# Substitutions in a nanobody designed against a TusA family sulfurtransferase

The target was a member of the TusA family of small sulfur-carrier proteins. The site comprised a helix, the loop following it and an adjoining β-strand.

Target sequence: MGEAGEGHGITHRLDVLGFNCPVPVAKTREALEELANGNVLEVLADDPETLQDMPLLIGRGPHALLEVNKEEGEIRFVIEVKA

Starting nanobody (VHH): QVQLVESGGGLVQAGGSLRLSCAASGSIFSFIVMGWYRQAPGKQREVVATSFRDGNTNYADSVKGRFTISRDNDKNTVDLQMNNLKPEDTADYYCRAFEVDYDYNVYNYWGQGTQVTVSS

Computed backbone of the complex, before any changes:
Amino acid sequence: MGEAGEGHGITHRLDVLGFNCPVPVAKTREALEELANGNVLEVLADDPETLQDMPLLIGRGPHALLEVNKEEGEIRFVIEVKA
Amino acid sequence: QVQLVESGGGLVQAGGSLRLSCAASGSIFSFIVMGWYRQAPGKQREVVATSFRDGNTNYADSVKGRFTISRDNDKNTVDLQMNNLKPEDTADYYCRAFEVDYDYNVYNYWGQGTQVTVSS
């Protein structure tokens, strides 16, 4: 359920529905660079490659991956920014 | 099919240490993400530590430097070493594993939790 992730205090949302790799990951990286420590970014994607690529992108940086969910082809990532 | 079982919780005095362990049955493959979450009374569940398949790890700021997550590929376990425990670490701790198969089916597995109580 999409509202469960909003319980993490979502501060920003990035809609990359309709985009294919590498665009969702690239846009997420750009957004994370602009956000401040403690911000919480919700990313909405539908490219299934993001299910593998996004967690590994987050693991290579300082940010925390709070949630990964998929429902009806829509994939939701919740990321806490660490600056 | 996959089951996660946590162990190692209990009552400990502030400043003490505990080691939580999570054993994954029903799978011998490395998960994309394995991690520990916690939920204190009246609070939302929060991520404590995450271990990624490529060897990277991340920690919540409140536990950084005190907690260490590690994997044991031979035992198919992920452990959380908790040192210098504080009363605010009191919570139910949950193991989580995340995997995606070749058909992009998503698997989020959760354990039933193990309680940690840190007394002052």

All structures and effects below were predicted by a model, and none was measured in the laboratory. Residues are numbered sequentially along each chain, not by an antibody scheme.

Initially, the binder's CDR3 covered target P48, E49 and L51 in the helix and V68 and K70 in the strand. CDR2 met the target from P55 to H63, while framework Y37 and V47 contacted target L66. Each variant was built on and compared with the current lead, the best design up to that point.

## F52N + V106I

Binder F52 in CDR2 had rested on target P55 and G59, and V106 in CDR3 on target L51 and K70. Together, the substitutions were predicted to weaken binding greatly, and no reliable complex emerged. Replacing a nonpolar ring with a polar amide may have removed needed packing, but neither change was isolated.

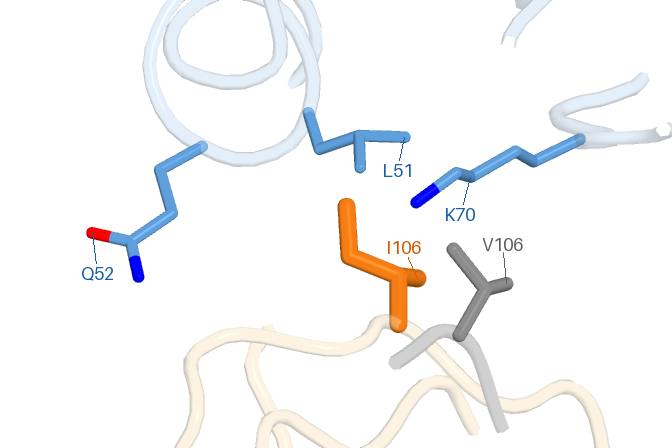
V106I overlaid on the earlier pose, with the old side chain gray, the new one orange and target L51, Q52 and K70 blue. Only one of the repeated predictions is pictured each time, with dashes for its possible hydrogen bonds; the description keeps to bonds found in a majority of the models.

## F52L

This variant changed only binder F52, exchanging the ring against target P55 and G59 for leucine. Computed binding fell sharply, and the model could not place the nanobody with confidence. Hydrophobic character alone was apparently insufficient in the starting background.

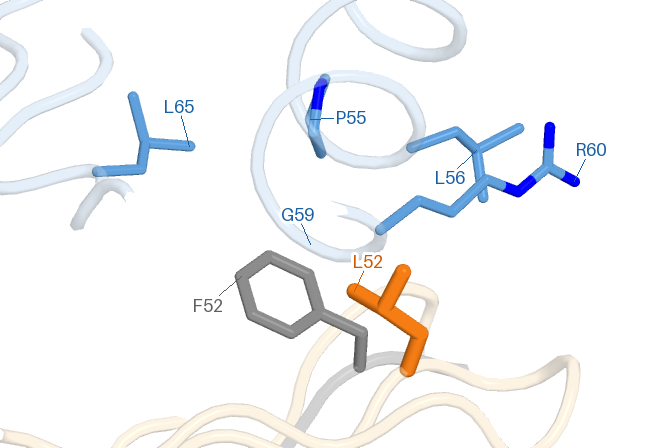
F52L with target P55, L56, G59, R60 and L65.

## F98I

Binder F98 in CDR3 had lain against target V68. Isoleucine was predicted to strengthen binding, and this variant became the current lead. I98 still met V68, while binder V106 reached that residue too, F52 reached target I58, and R96 hydrogen-bonded to the target L66 backbone. Binder I32 lost target Q52, and N58 its bond to target G61. The smaller side chain may have let the nanobody settle closer to the strand.

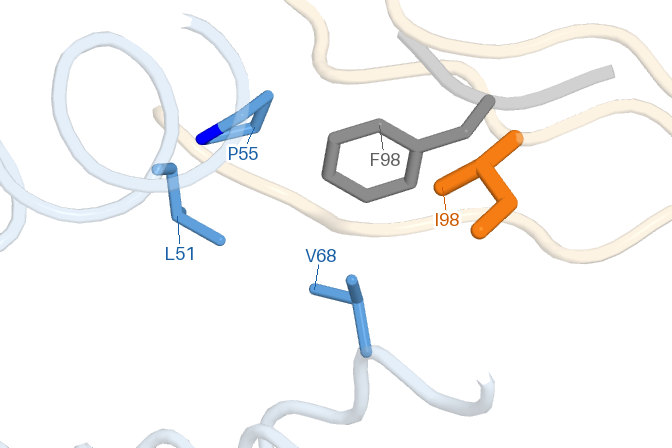
F98I with target L51, P55 and V68.

## N56W + Y104K

Binder N56 had touched target G59, while Y104 had covered target P48 and L51 and hydrogen-bonded to E49 and, through its backbone, K70. The variant was less likely to bind, by the model. W56 added contact with target R60, binder D54 formed a salt bridge to R60, and N58 regained target G61. K104 kept P48 and the backbone bond but lost L51 and E49. Lost aromatic packing may have outweighed the gains, although the tryptophan could also have contributed.

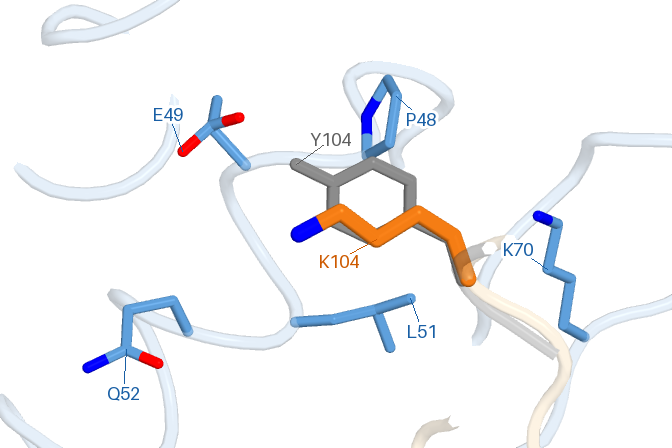
Y104K with target P48, E49, L51, Q52 and K70.

## N56D

Binder N56, against target G59, was replaced by the similarly shaped but charged aspartate. Computed binding went down. D56 still touched G59, so the contacts did not explain the decline. A carboxylate may be poorly suited to the backbone carbonyls exposed at the end of a helix.

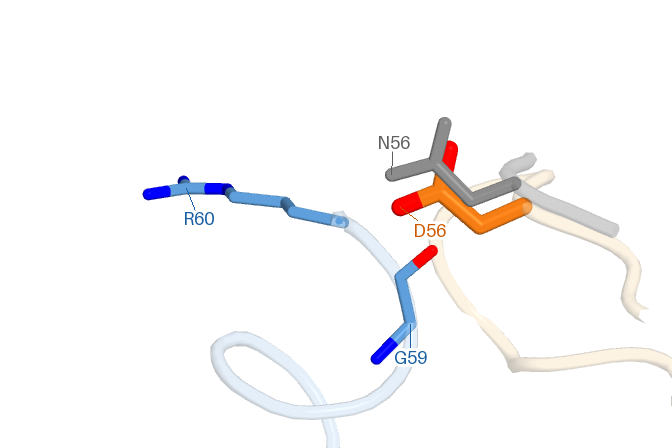
N56D with target G59 and R60.

## F52L in the I98 background

In the current lead, binder F52 contacted target P55, I58, G59 and L65. Leucine was now predicted to be advantageous and was carried forward. L52 sat against I58 and L65, binder V33 gained target L65, and N56 formed hydrogen bonds to the backbone of target I58 and G59. Only F98I distinguished this from the earlier leucine variant, suggesting that altered seating on the strand allowed a smaller residue to bring CDR2 closer.

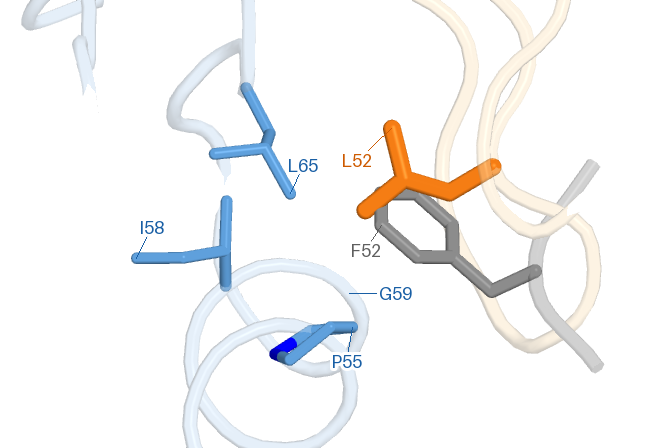
F52L with target P55, I58, G59 and L65.

## S30R + F31L + Y102D

Binder S30 and F31 in CDR1 and Y102 in CDR3 had made no persistent contact with the target. Computed binding went up, and all three substitutions entered the current lead. The new residues made no lasting contacts either, leaving the gain unexplained and its source unresolved.

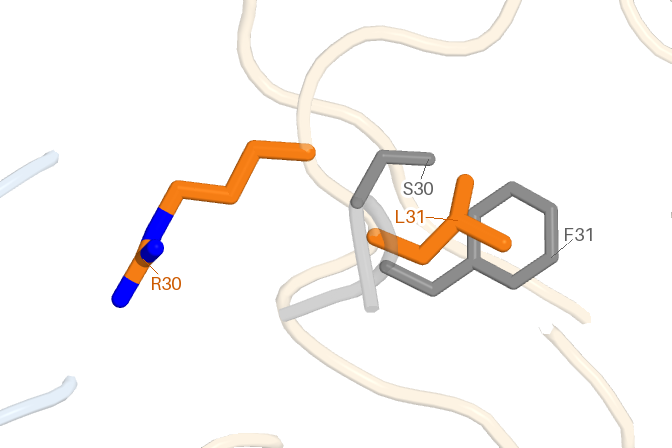
S30R and F31L, with no target residue near enough to be drawn.

## N56D in the L52 background

Binder N56 now hydrogen-bonded to the target backbone at I58, G61 and H63, and its own backbone bonded to that of G59. Aspartate was predicted to be severely damaging. D56 merely rested on G59, and binder N58 lost target K82. Asparagine's amide can donate hydrogen bonds to carbonyls whereas a carboxylate cannot, which probably mattered more once this network had formed.

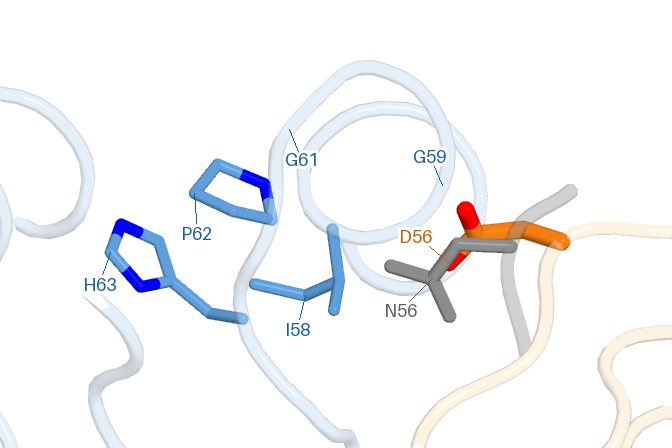
N56D with target I58, G59, G61, P62 and H63.

## V100I

Binder V100 in CDR3, which contacted target L51, was enlarged by one carbon. The substitution was predicted to be tolerated, without clear benefit, and was not retained. I100 kept L51, and binder I32 gained packing against target P55. Either branched side chain appeared adequate for this nonpolar patch.

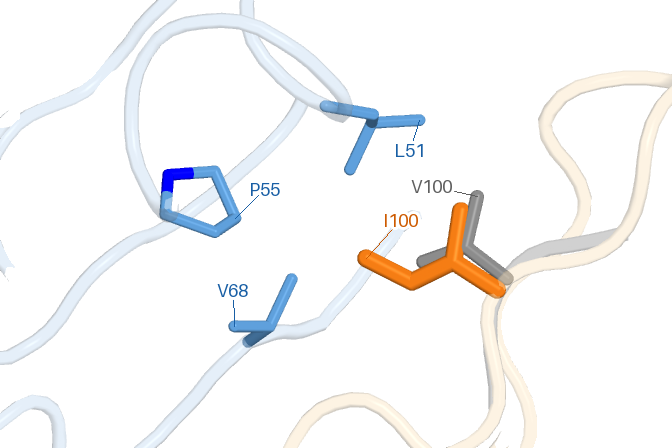
V100I with target L51, P55 and V68.

## I32R + V100Y

Binder I32 had only grazed target P55 and V68, while V100 lay against target L51. By the model, the variant was far less likely to bind, and it had no dependable pose. Either larger side chain might have crowded the surface between helix and strand, where arginine would also bring charge near nonpolar residues.

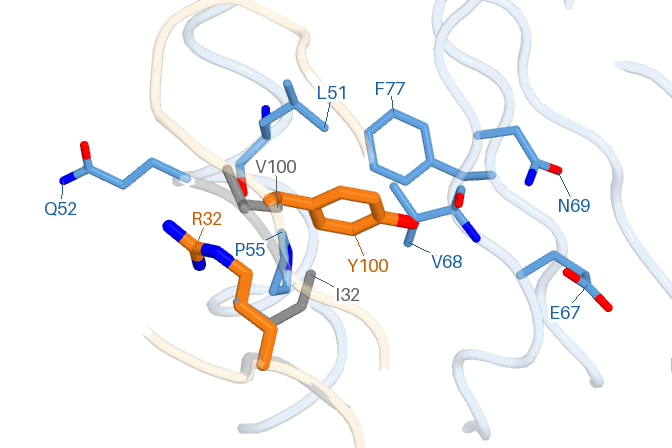
I32R and V100Y overlaid on the earlier pose, with target L51, Q52, P55, E67, V68, N69 and F77.

## L52V + Y104W

Binder L52 had contacted target I58 and L65, and Y104 had covered target P48 and L51 while its backbone bonded to K70. The pair was predicted to strengthen binding and gave the new current lead. V52 touched G59 instead, W104 kept the tyrosine's contacts and added target Q52, and binder N58 gained a hydrogen bond to the target P62 backbone. Broader coverage of the helix by the indole and a closer CDR2 fit were both plausible causes, but were not separated.

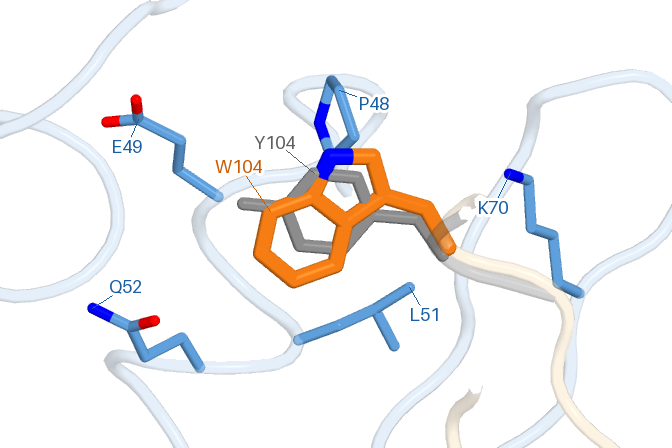
Y104W with target P48, E49, L51, Q52 and K70.

## N58Y

Binder N58 in CDR2 had hydrogen-bonded to the backbone of target P62 and H63 and touched A64 and K82. With tyrosine, computed binding dropped steeply. Y58 contacted target H63, A64, E80 and K82 and hydrogen-bonded to E80, but the backbone bonds were gone. Binder N56 also traded bonds to target I58 and H63 for G59 and R60. The ring probably displaced CDR2 from its fit against the loop.

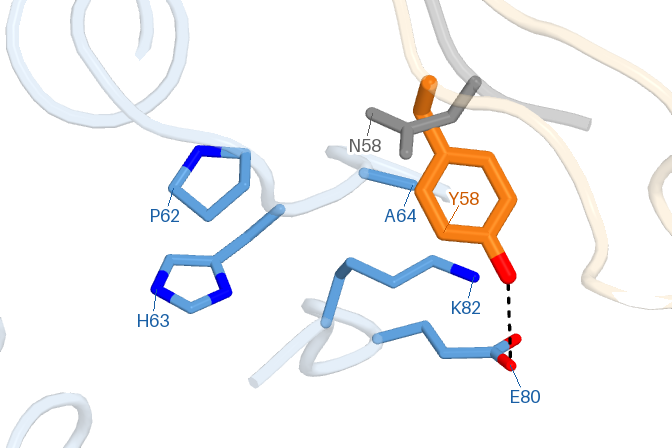
N58Y with target P62, H63, A64, E80 and K82.

## V52P + N108D

Binder V52 had touched target G59, and N108 in CDR3 had hydrogen-bonded to the target V68 backbone. The combination was predicted to be highly damaging, with no credible binding orientation. Proline may have distorted CDR2, or aspartate may have removed a hydrogen-bond donor facing the strand.

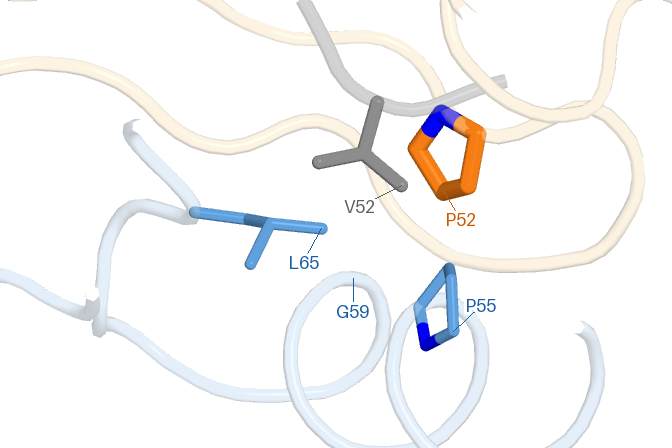
V52P with target P55, G59 and L65.

## V52D + N56Y + V106E

Binder V52 had met target G59, N56 had bonded to the target backbone between I58 and H63, and V106 had contacted target L51, V68 and K70. The model rated this variant much less likely to bind and left its placement uncertain. Charges at two nonpolar positions and loss of the N56 amide were each possible causes.

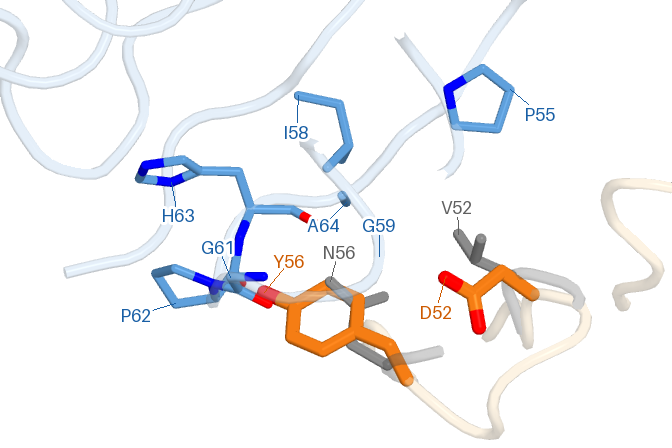
V52D and N56Y overlaid on the earlier pose, with target P55, I58, G59 and G61 to A64.

## R96H

Binder R96 in CDR3 had formed a salt bridge with target E67 and a hydrogen bond to the L66 backbone. Computed binding was essentially unchanged, and the current lead kept arginine. H96 only brushed L66. The lost interactions evidently contributed little overall, perhaps because water competes well for such polar groups.

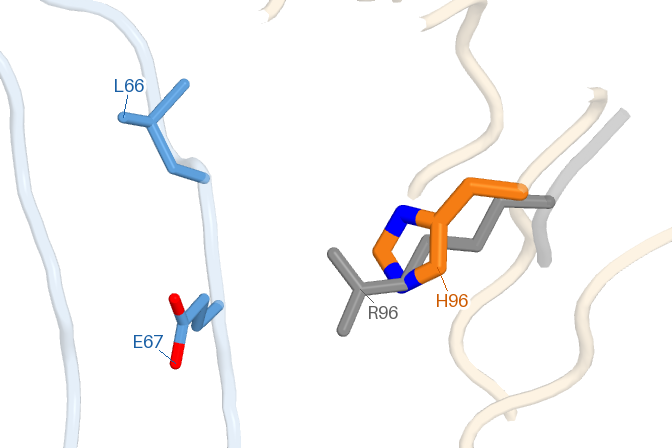
R96H with target L66 and E67.

## I32F + T50Y

Both binder residues had made only marginal contacts, I32 with target P55 and V68, and T50 in CDR2 with target A64, L65 and L66. The aromatic replacements were predicted to weaken binding substantially. No well-defined complex was obtained. Light contact need not mean spare room, and either ring may have been too large.

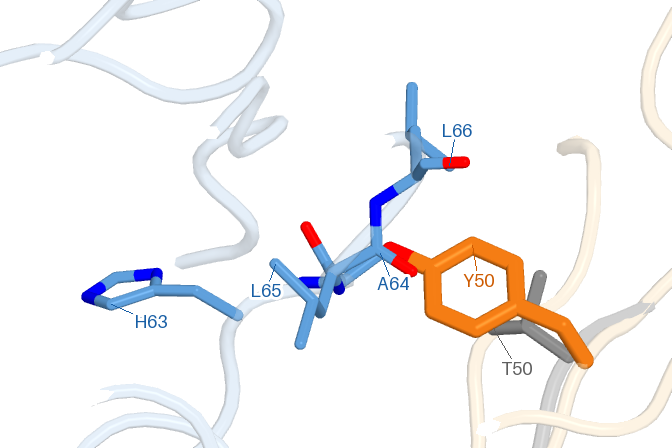
T50Y overlaid on the earlier pose, with target H63, A64, L65 and L66.

## N56H

Histidine replaced binder N56, which had bonded to the backbone of target I58, G59, G61 and H63. A large fall in computed binding followed. H56 kept the backbone-to-backbone bond with G59 and touched target P62, but lost the other bonds. Although histidine can donate hydrogen bonds, its ring apparently could not reproduce the amide's geometry.

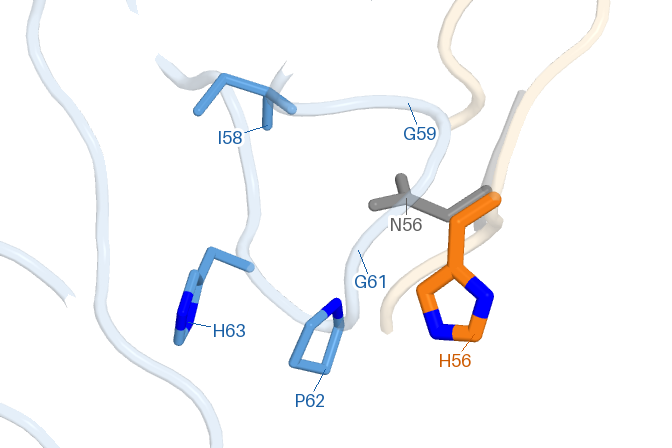
N56H with target I58, G59, G61, P62 and H63.

## N58Y + D103L

Binder N58 had bonded to the target P62 and H63 backbone and touched A64 and K82, while D103 in CDR3 had scarcely reached target K70. This variant was far less likely to bind, by the model. L103 remained peripheral, Y58 again exchanged the backbone bonds for one to target E80, and binder N56 shifted partners as before. Since N58Y alone had behaved similarly, it probably accounted for the loss.

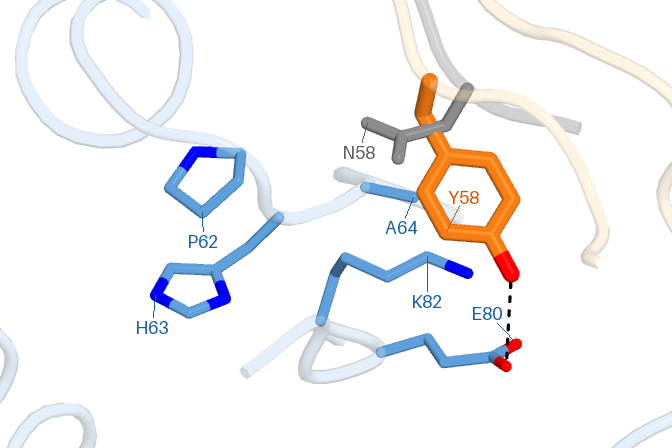
N58Y with target P62, H63, A64, E80 and K82.

## Final design

The best design was the lead established by L52V + Y104W. Relative to the start, it carried S30R + F31L + F52V + F98I + Y102D + Y104W. Its interface was confidently modelled, and it was predicted to be far more likely to bind.

Final sequence: QVQLVESGGGLVQAGGSLRLSCAASGSIFRLIVMGWYRQAPGKQREVVATSVRDGNTNYADSVKGRFTISRDNDKNTVDLQMNNLKPEDTADYYCRAIEVDDDWNVYNYWGQGTQVTVSS

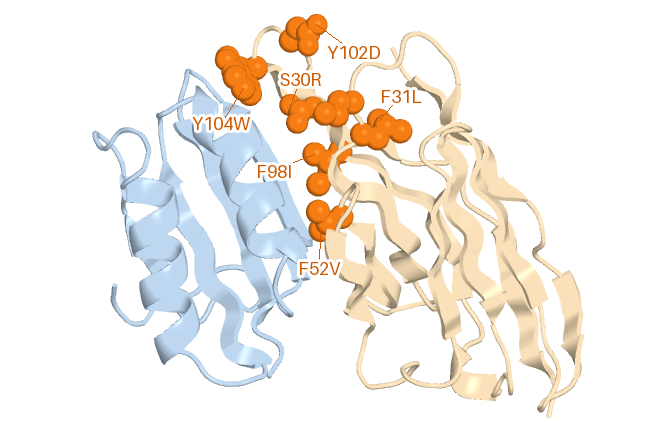
The final complex, with the target pale blue, the binder pale orange and side chains differing from the start as orange spheres.

## What the predictions favored

At the target's helix end and loop, I58 to H63, the predictions favored asparagine at binder positions 56 and 58, where compact amides hydrogen-bonded to exposed backbone. Every variant replacing either lowered computed binding. Nearby position 52 suited leucine or valine once I98 was present, although valine was assessed only alongside W104.

Across target P48, L51, Q52 and V68, the favored binder surface was nonpolar, with branched aliphatic residues at 98, 100 and 106 and a large aromatic at 104. Binder Y37 and N108 hydrogen-bonded to the strand backbone, and V33 and V47 covered target L65 and L66. The salt bridge from binder R96 appeared dispensable.

The predictions argued most directly against aspartate or histidine at binder position 56 and tyrosine at 58. On the weaker evidence of combined substitutions, they also disfavored bulky residues at 32, 50 and 100, polar residues or proline at 52, and charge at 104, 106 and 108.